Researcher: The target is a DUF3168 domain-containing protein from Coriobacteriaceae: MSTPDSTLDRIREALETVDDVVFYGTAAGLHESDPWDYTVFSREETRAKDNLTGFTNVYSVAMVRESYVPDGAAAEVIGAMTAIPGMRLDHGTAIGYYYTTKPGTKDVVEMMTLRFVKAVKS

The starting design is a 90-residue minibinder: STYLLRIRAKIDGEWQEIEQTKESESLEDLRGVLVPYSDKDGRVVLLFIPAPNDIRPLRVGERRRVPPQLLAAPDDDAPLEVEVELLSED

A model of the two together, with the target as the first chain:
Amino acid sequence: MSTPDSTLDRIREALETVDDVVFYGTAAGLHESDPWDYTVFSREETRAKDNLTGFTNVYSVAMVRESYVPDGAAAEVIGAMTAIPGMRLDHGTAIGYYYTTKPGTKDVVEMMTLRFVKAVKS
Amino acid sequence: STYLLRIRAKIDGEWQEIEQTKESESLEDLRGVLVPYSDKDGRVVLLFIPAPNDIRPLRVGERRRVPPQLLAAPDDDAPLEVEVELLSED
Repeated sequence: MSTPDSTLDRIREALETVDDVVFYGTAAGLHESDPWDYTVFSREETRAKDNLTGFTNVYSVAMVRESYVPDGAAAEVIGAMTAIPGMRLDHGTAIGYYYTTKPGTKDVVEMMTLRFVKAVKS
Repeated sequence: STYLLRIRAKIDGEWQEIEQTKESESLEDLRGVLVPYSDKDGRVVLLFIPAPNDIRPLRVGERRRVPPQLLAAPDDDAPLEVEVELLSED
């Protein structure tokens, strides 16, 4: 496979170095009996720069695990994502952790979220 | 403060709802909510509902349509209608 031509392709490839299952937008087709172990990335928003010279794209990354998100996973995601030229962690946003249970079970699901930004045409 | 929220999602043409209790210093500080549903075929619908980012907190009894993040769904293009209602505070 040649080098990806778009930022979304680069994000997918980066996240695939840290997780076996990566989805864009949403995890389609999971059955409730499947493992809820995956990473989802999406576009969150695009902001125009104040001087009209370009845009800033904001990307969301969510890692979902049935037990716990492994120690070091945040650092691995950050390392993989920031290797993309111009991609940086949104330093104004904390890494978020959220919890639920799988329907009909006592199995805890943990989600870790991160937010990244990249300037376009700068 | 303790907040009781009702979260309703329209899935397969039917409203499903779940109630959650959340502890927070204020409603504006309430972090997002991760909410699981299944459709009628046992397919996963996993929603993340960020706290409303507007400047007006919910009032008790107010229902507000919110844009969810779909972390899992039966297909990639399914639109999802989600409402949050604040049922009580403390």

Where do they meet?

Modeller: The binder's third, fourth and sixth strands meet the target's loop from T26 to E32 and a sheet surface that includes Y98, T100 and M111. All structures and binding effects here are computed, not measured. Each round mutates the template, the best binder so far.

Researcher: Round 1 changes Y to L at position 37 and D to E at position 75. What happens?

Modeller: The variant is predicted to bind more tightly and becomes the template. Neither new residue keeps a contact with the target, and position 75 loses its graze of target A28. Binder L34 gains a backbone hydrogen bond to target T100, so the effect may be indirect.

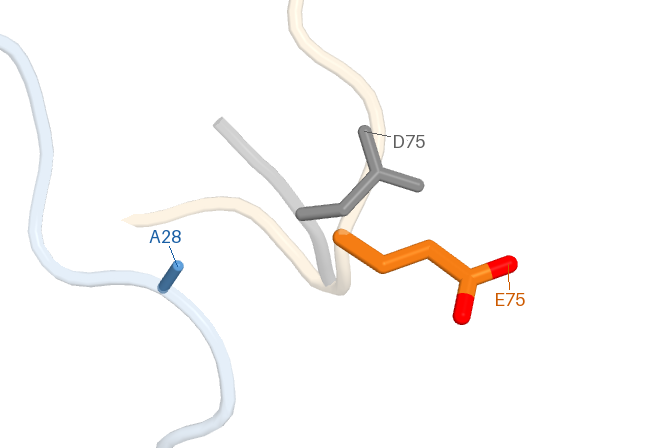
D to E at position 75 near target A28, with the old side chain gray, the new orange and target residues blue. These views use one predicted model apiece and draw its polar contacts as dashes; the text goes by what most predictions agree on, which may be fewer bonds.

Researcher: And changing E back to D at position 75?

Modeller: The score is essentially level, so E stays. The brush with target A28 returns and binder L34's bond to target T100 goes. That points to L37 as the source of the earlier gain.

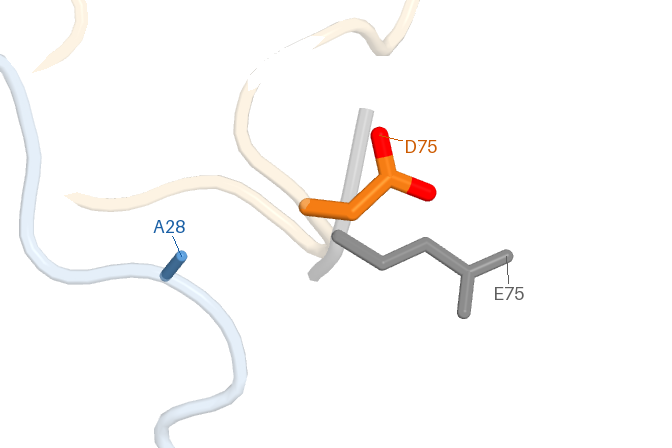
E to D at position 75, beside target A28.

Researcher: What about R to Y at position 31, A to E at position 72 and A to S at position 73?

Modeller: This is far inferior by the score, with no reliable placement on the target. In the template, both alanines hydrogen-bond to the target loop through their backbones. Larger, polar side chains may disturb that fit, but no single mutation can be blamed.

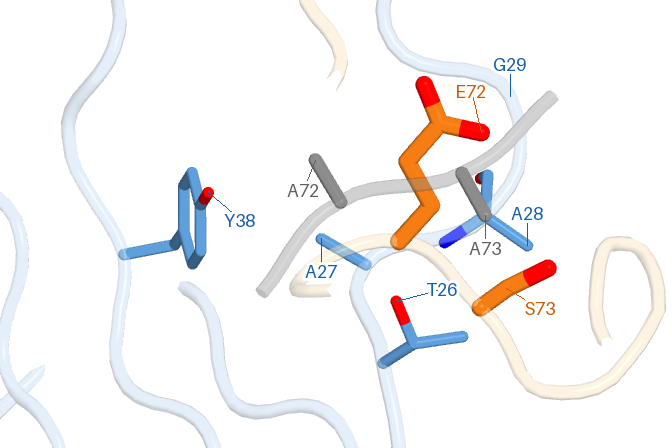
A to E at position 72 and A to S at position 73, overlaid on the template's pose by target T26 to G29 and Y38.

Researcher: Round 4 takes R to L at position 43 and V to G at position 44.

Modeller: Predicted binding is much weaker, and the pose is uncertain. Binder R43 lay against target H31, while V44 paired backbones with target L30 and nestled among L30, H31, E32 and W36. Glycine would empty that space and loosen the strand, though L43 may contribute.

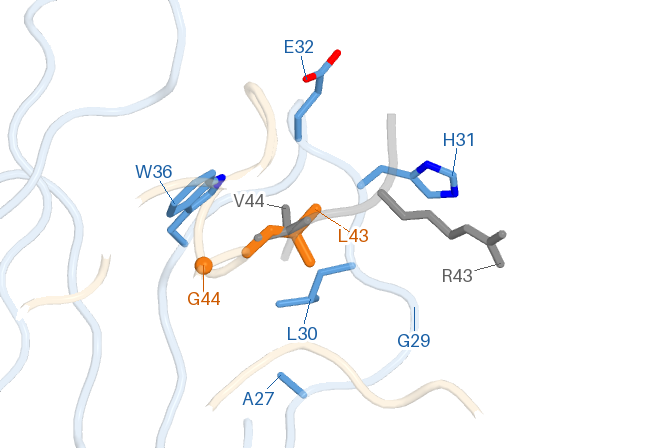
R to L at position 43 and V to G at position 44, overlaid on the template's pose near target L30 to E32 and W36.

Researcher: How does D to E at position 41 fare?

Modeller: It is predicted to bind more weakly. This loop residue goes from skimming target H31 to making a backbone hydrogen bond with it, but binder L34 and L71 lose their bonds to target T100 and Y38. Those losses may outweigh the gain.

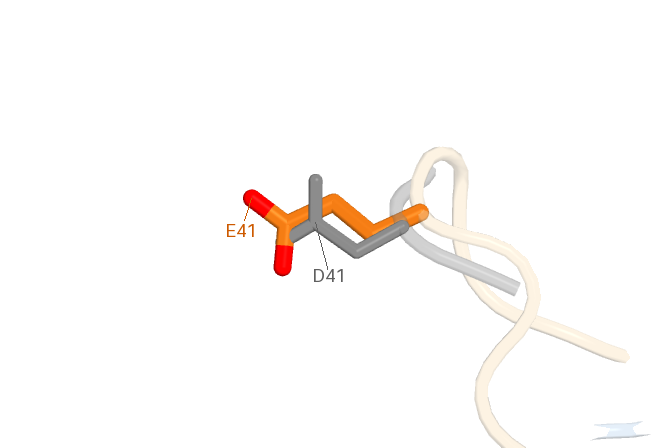
D to E at position 41, with no target residue close enough to draw.

Researcher: Take R to Y at position 43, L to V at position 46 and L to F at position 70.

Modeller: The result is greatly inferior by the score, and no dependable complex emerges. Binder R43 touched target H31, L70's backbone bonded to target T26, and L46 reached target W36 and V64. The shorter valine might leave a gap, but its effect isn't isolated.

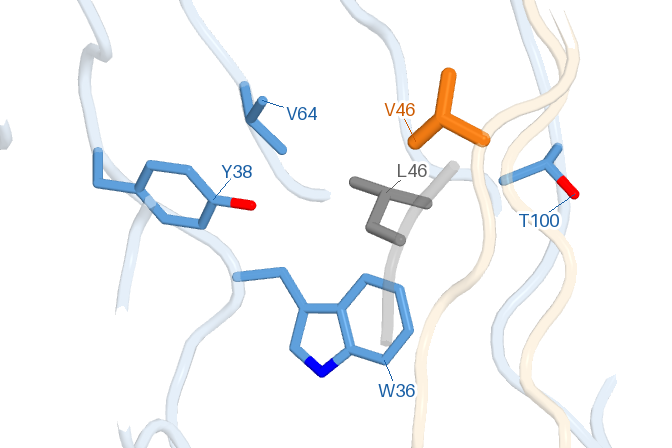
L to V at position 46, overlaid on the template's pose near target W36, Y38, V64 and T100.

Researcher: What comes of A to S at position 72 with P to D at position 74?

Modeller: The pair is predicted to bind far more weakly, without a trustworthy pose. Binder A72 bonded to target T26, and P74 lightly met target A28 and G29. Added polarity or the loss of proline's rigidity could unsettle this stretch.

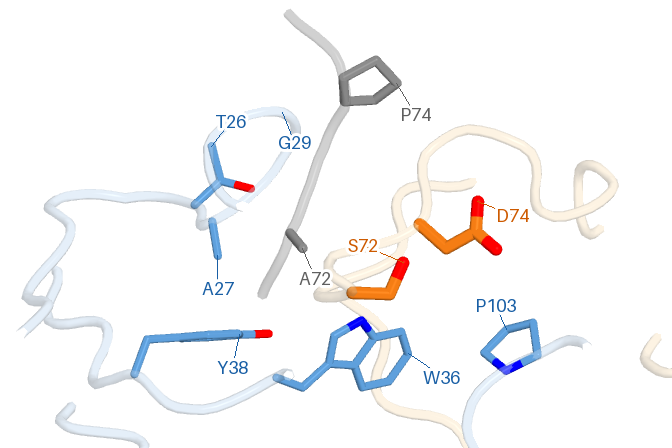
A to S at position 72 and P to D at position 74, near target T26, A27, G29 and W36.

Researcher: And A to L at position 72 alone?

Modeller: By the score it is far inferior. Leucine reaches target L30 and W36, but its backbone no longer bonds to T26. Binder P36 loses contact with target W36 and T100, and binder L34 loses its T100 bond. The extra bulk probably shifts the binder, suggesting that little room exists here.

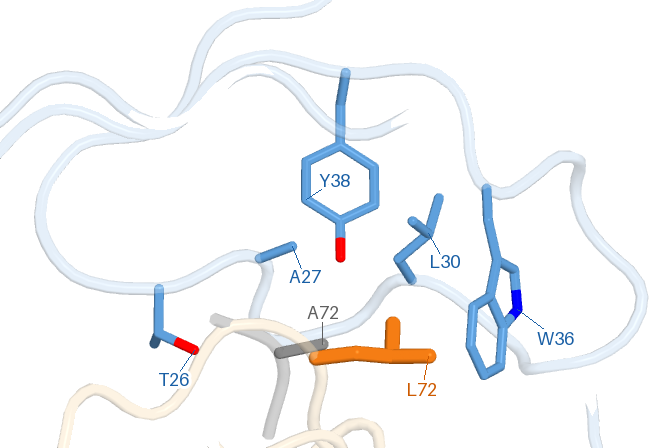
A to L at position 72, among target T26, A27, L30, W36 and Y38.

Researcher: Round 9 is P to H at position 74.

Modeller: Weaker binding is predicted. Histidine still grazes target G29, but binder A73 loses its backbone pairing with that residue, and binder L34 its bond to target T100. Proline's ring may hold the neighbouring backbone in position.

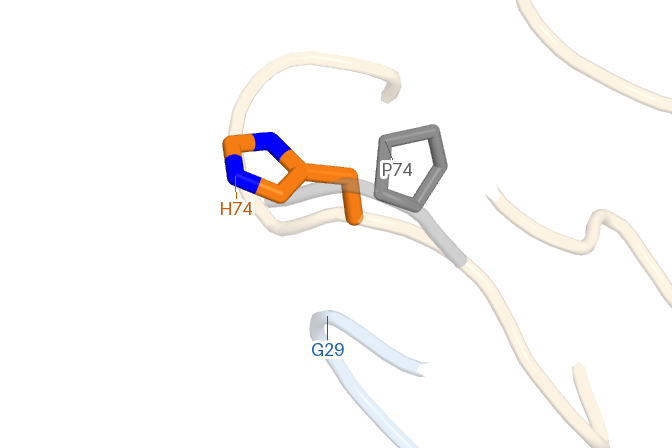
P to H at position 74, beside target G29.

Researcher: What does P to S at position 67 do?

Modeller: It is superior by the score and becomes the template. Neither residue at this loop position has a lasting target contact. Binder R31 now rests against target Y98, though the contacts don't explain why.

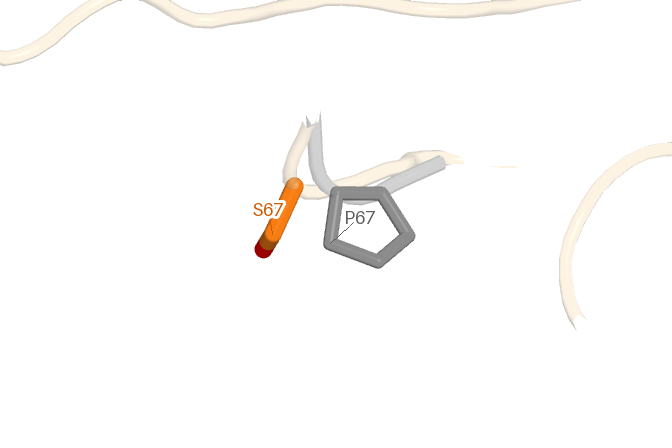
P to S at position 67, with no target residue within drawing range.

Researcher: How about L to I at position 34 and E to A at position 75?

Modeller: Predicted binding weakens sharply, and the placement becomes unreliable. Binder L34 sat against target Y98, Y99, T100 and M111, whereas E75 only skirted the target loop. I suspect isoleucine, which branches closer to the backbone, but the two mutations aren't separated.

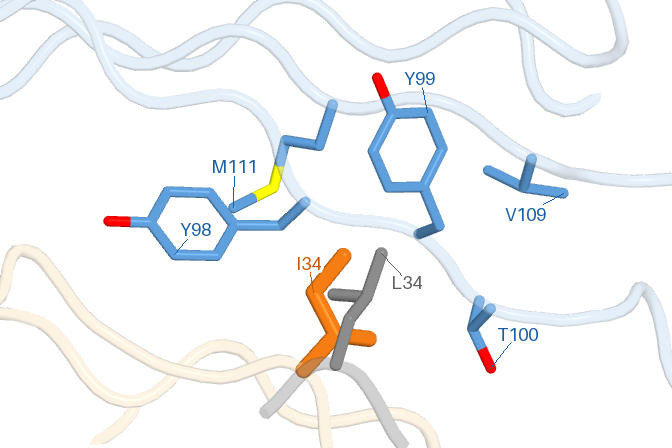
L to I at position 34, by target Y98 to T100, V109 and M111.

Researcher: Round 12 pairs P to S at position 36 with F to Y at position 48.

Modeller: The score hardly moves, and the template stays. Serine keeps target W36 and trades other packing for hydrogen bonds to T100 and T101. Tyrosine keeps target Y98 and M111, adding a bond to Y98, while binder A72 loses its bond to target T26. New hydrogen bonds may merely replace ones to water.

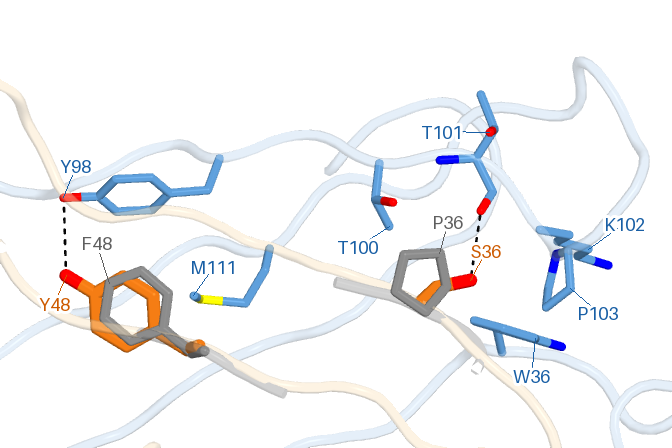
P to S at position 36 and F to Y at position 48, near target W36, Y98, T100, T101 and M111.

Researcher: And P to A at position 36, D to N at position 54 and E to D at position 75?

Modeller: This variant is predicted to bind more tightly, so all three carry forward. Alanine keeps target W36 and P103 but lets go of T100, and it may suit a strand better than proline. Binder N54 makes no persistent contact, and D75 just brushes target A28. The credit can't be divided.

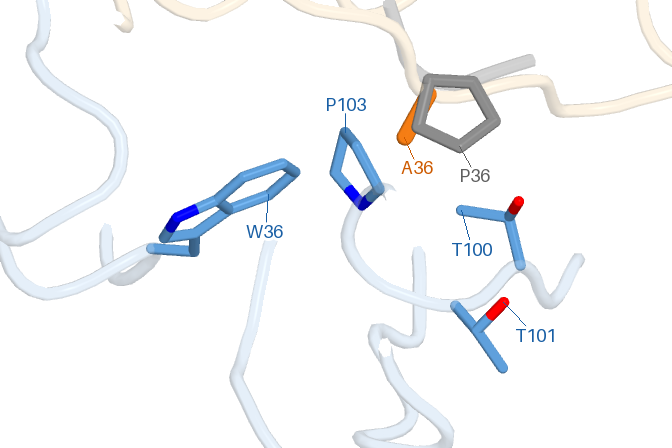
P to A at position 36, near target W36, T100, T101 and P103.

Researcher: What follows from V to A at position 35 and D to E at position 41?

Modeller: Predicted binding is about unchanged, so neither is kept. Position 35 still only skims target T100, position 41 keeps its backbone bond to target H31, and binder Q20 gains a bond to T100. Glutamate's earlier cost apparently depends on context.

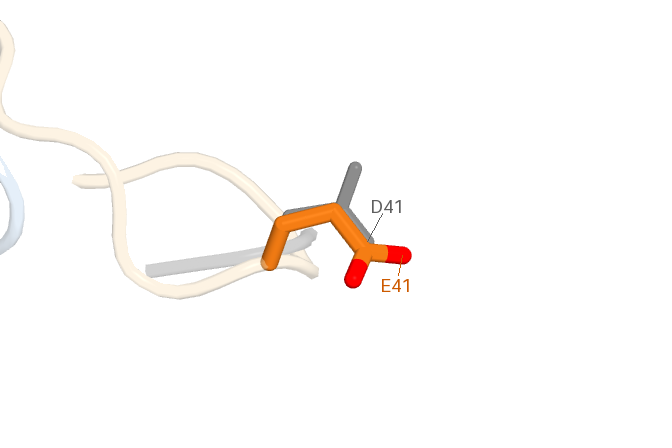
D to E at position 41, with no target residue near enough to show.

Researcher: Round 15 has R to K at position 31 and A to F at position 73.

Modeller: It is inferior by the score. Lysine still touches target Y98 but lacks arginine's hydrogen bond to the backbone of target A94. Phenylalanine preserves the pairing with target A27 and G29, while binder L71 swaps a bond to target Y38 for one to T26. Either mutation could be responsible.

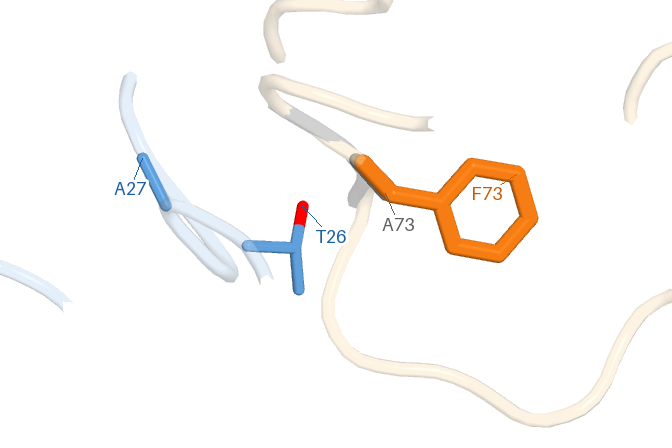
A to F at position 73, beside target T26 and A27.

Researcher: What about V to Y at position 44 with L to D at position 71?

Modeller: Much weaker binding is predicted. Tyrosine reaches target P103 but loses the backbone pairing with L30. Aspartate bonds to target T26, giving up leucine's bonds to A27 and Y38 and its nonpolar contact with M111. Binder S38, D41 and A73 also lose bonds to the target loop, suggesting a poorer fit all along it.

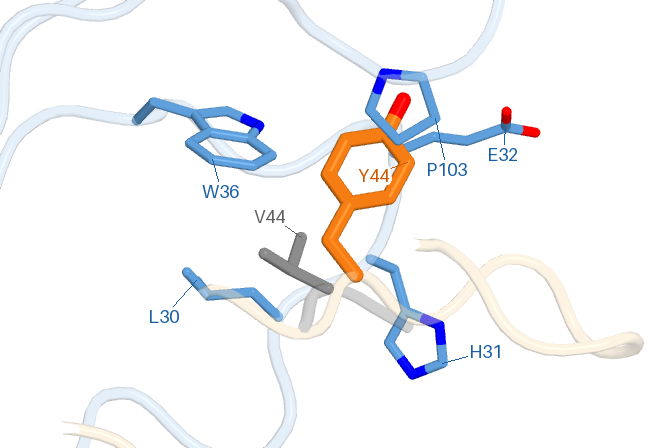
V to Y at position 44, among target L30 to E32, W36 and P103.

Researcher: And L to V at position 34 with D to E at position 75?

Modeller: The variant is predicted to bind more weakly. Valine meets the same target residues as leucine, but binder A72 loses its bond to target T26. Position 75 still grazes target A28, and that exchange was neutral earlier, so valine is the likelier cause. Like isoleucine, it may branch too early to fit well.

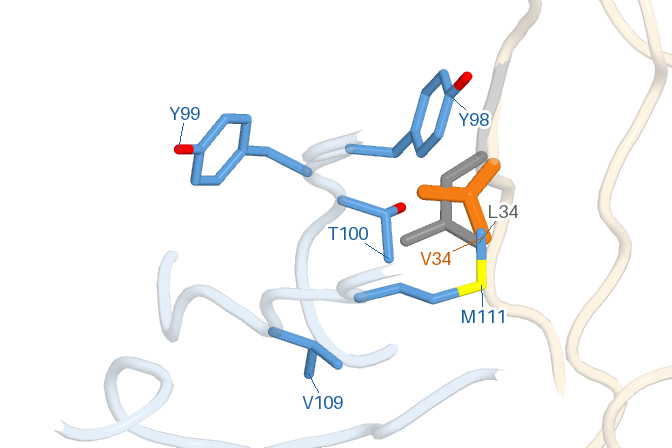
L to V at position 34, by target Y98 to T100, V109 and M111.

Researcher: Round 18 changes D to L at position 41 and L to R at position 70.

Modeller: The score marks it as inferior. Both positions keep their backbone bonds, to target H31 and T26 respectively, and binder Q69 gains one to target S60 through ordinary hydrogen bonding. The contacts don't account for the decline.

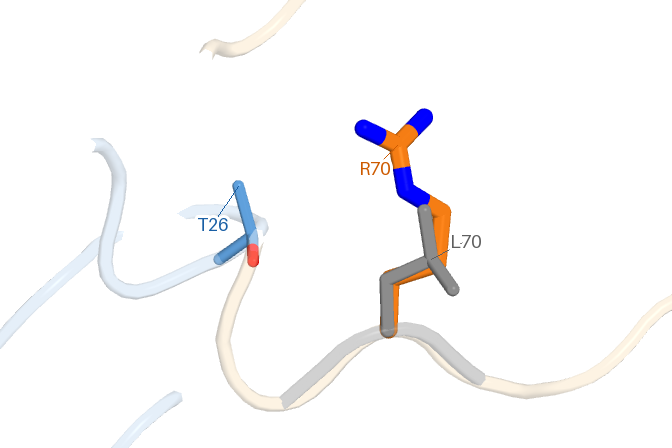
L to R at position 70, beside target T26.

Researcher: What about Q to R at position 16, S to T at position 38 and R to E at position 65?

Modeller: Predicted binding stays much the same, and the template stands. Binder positions 16 and 65 remain clear of the target. Threonine exchanges serine's hydrogen bond to target E32 for packing against E32 and P103, possibly an even trade.

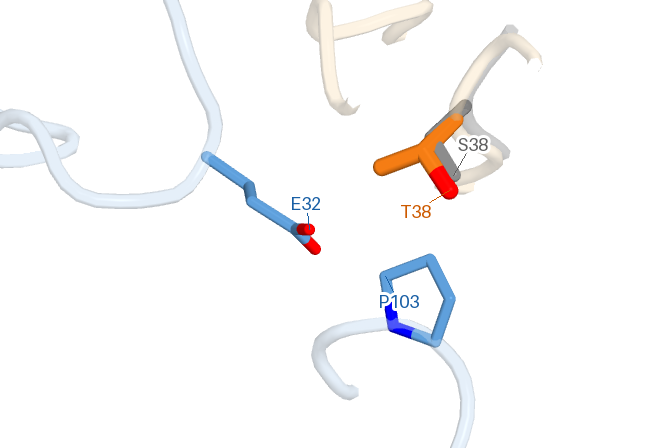
S to T at position 38, near target E32 and P103.

Researcher: Which design is best overall?

Modeller: The one from round 13, which is far superior to the start by the score and has a confidently predicted interface. It carries P to A at position 36, Y to L at position 37, D to N at position 54 and P to S at position 67.

Its sequence is: STYLLRIRAKIDGEWQEIEQTKESESLEDLRGVLVALSDKDGRVVLLFIPAPNNIRPLRVGERRRVSPQLLAAPDDDAPLEVEVELLSED

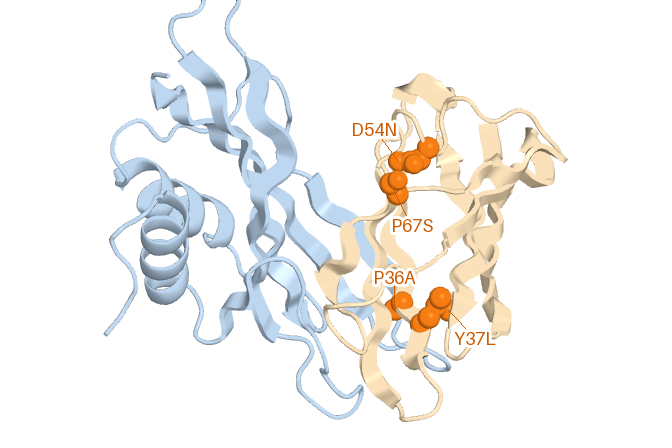
The final complex, with the target pale blue, the binder pale orange and side chains that differ from the start as orange spheres.

Researcher: What does this target want from a binder?

Modeller: The predictions favor backbone hydrogen bonds along the target's T26 to E32 loop, made by binder positions 41, 42, 44 and 70 to 74. That fit appears best with valine at 44, alanine at 72 and proline at 74.

Against the target's sheet, they favor nonpolar binder side chains: leucine at 34, 46 and 71 and an aromatic ring at 48. A small residue suits 36, beside target W36, and arginine at 31 reaches target A94 and Y98. Several of these preferences rest on combined mutations.

They disfavor bulk at 72 most clearly, and probably also early branching at 34, glycine or a large ring at 44, and charge at 71. An added hydrogen bond is not enough to improve predicted binding when existing ones are lost.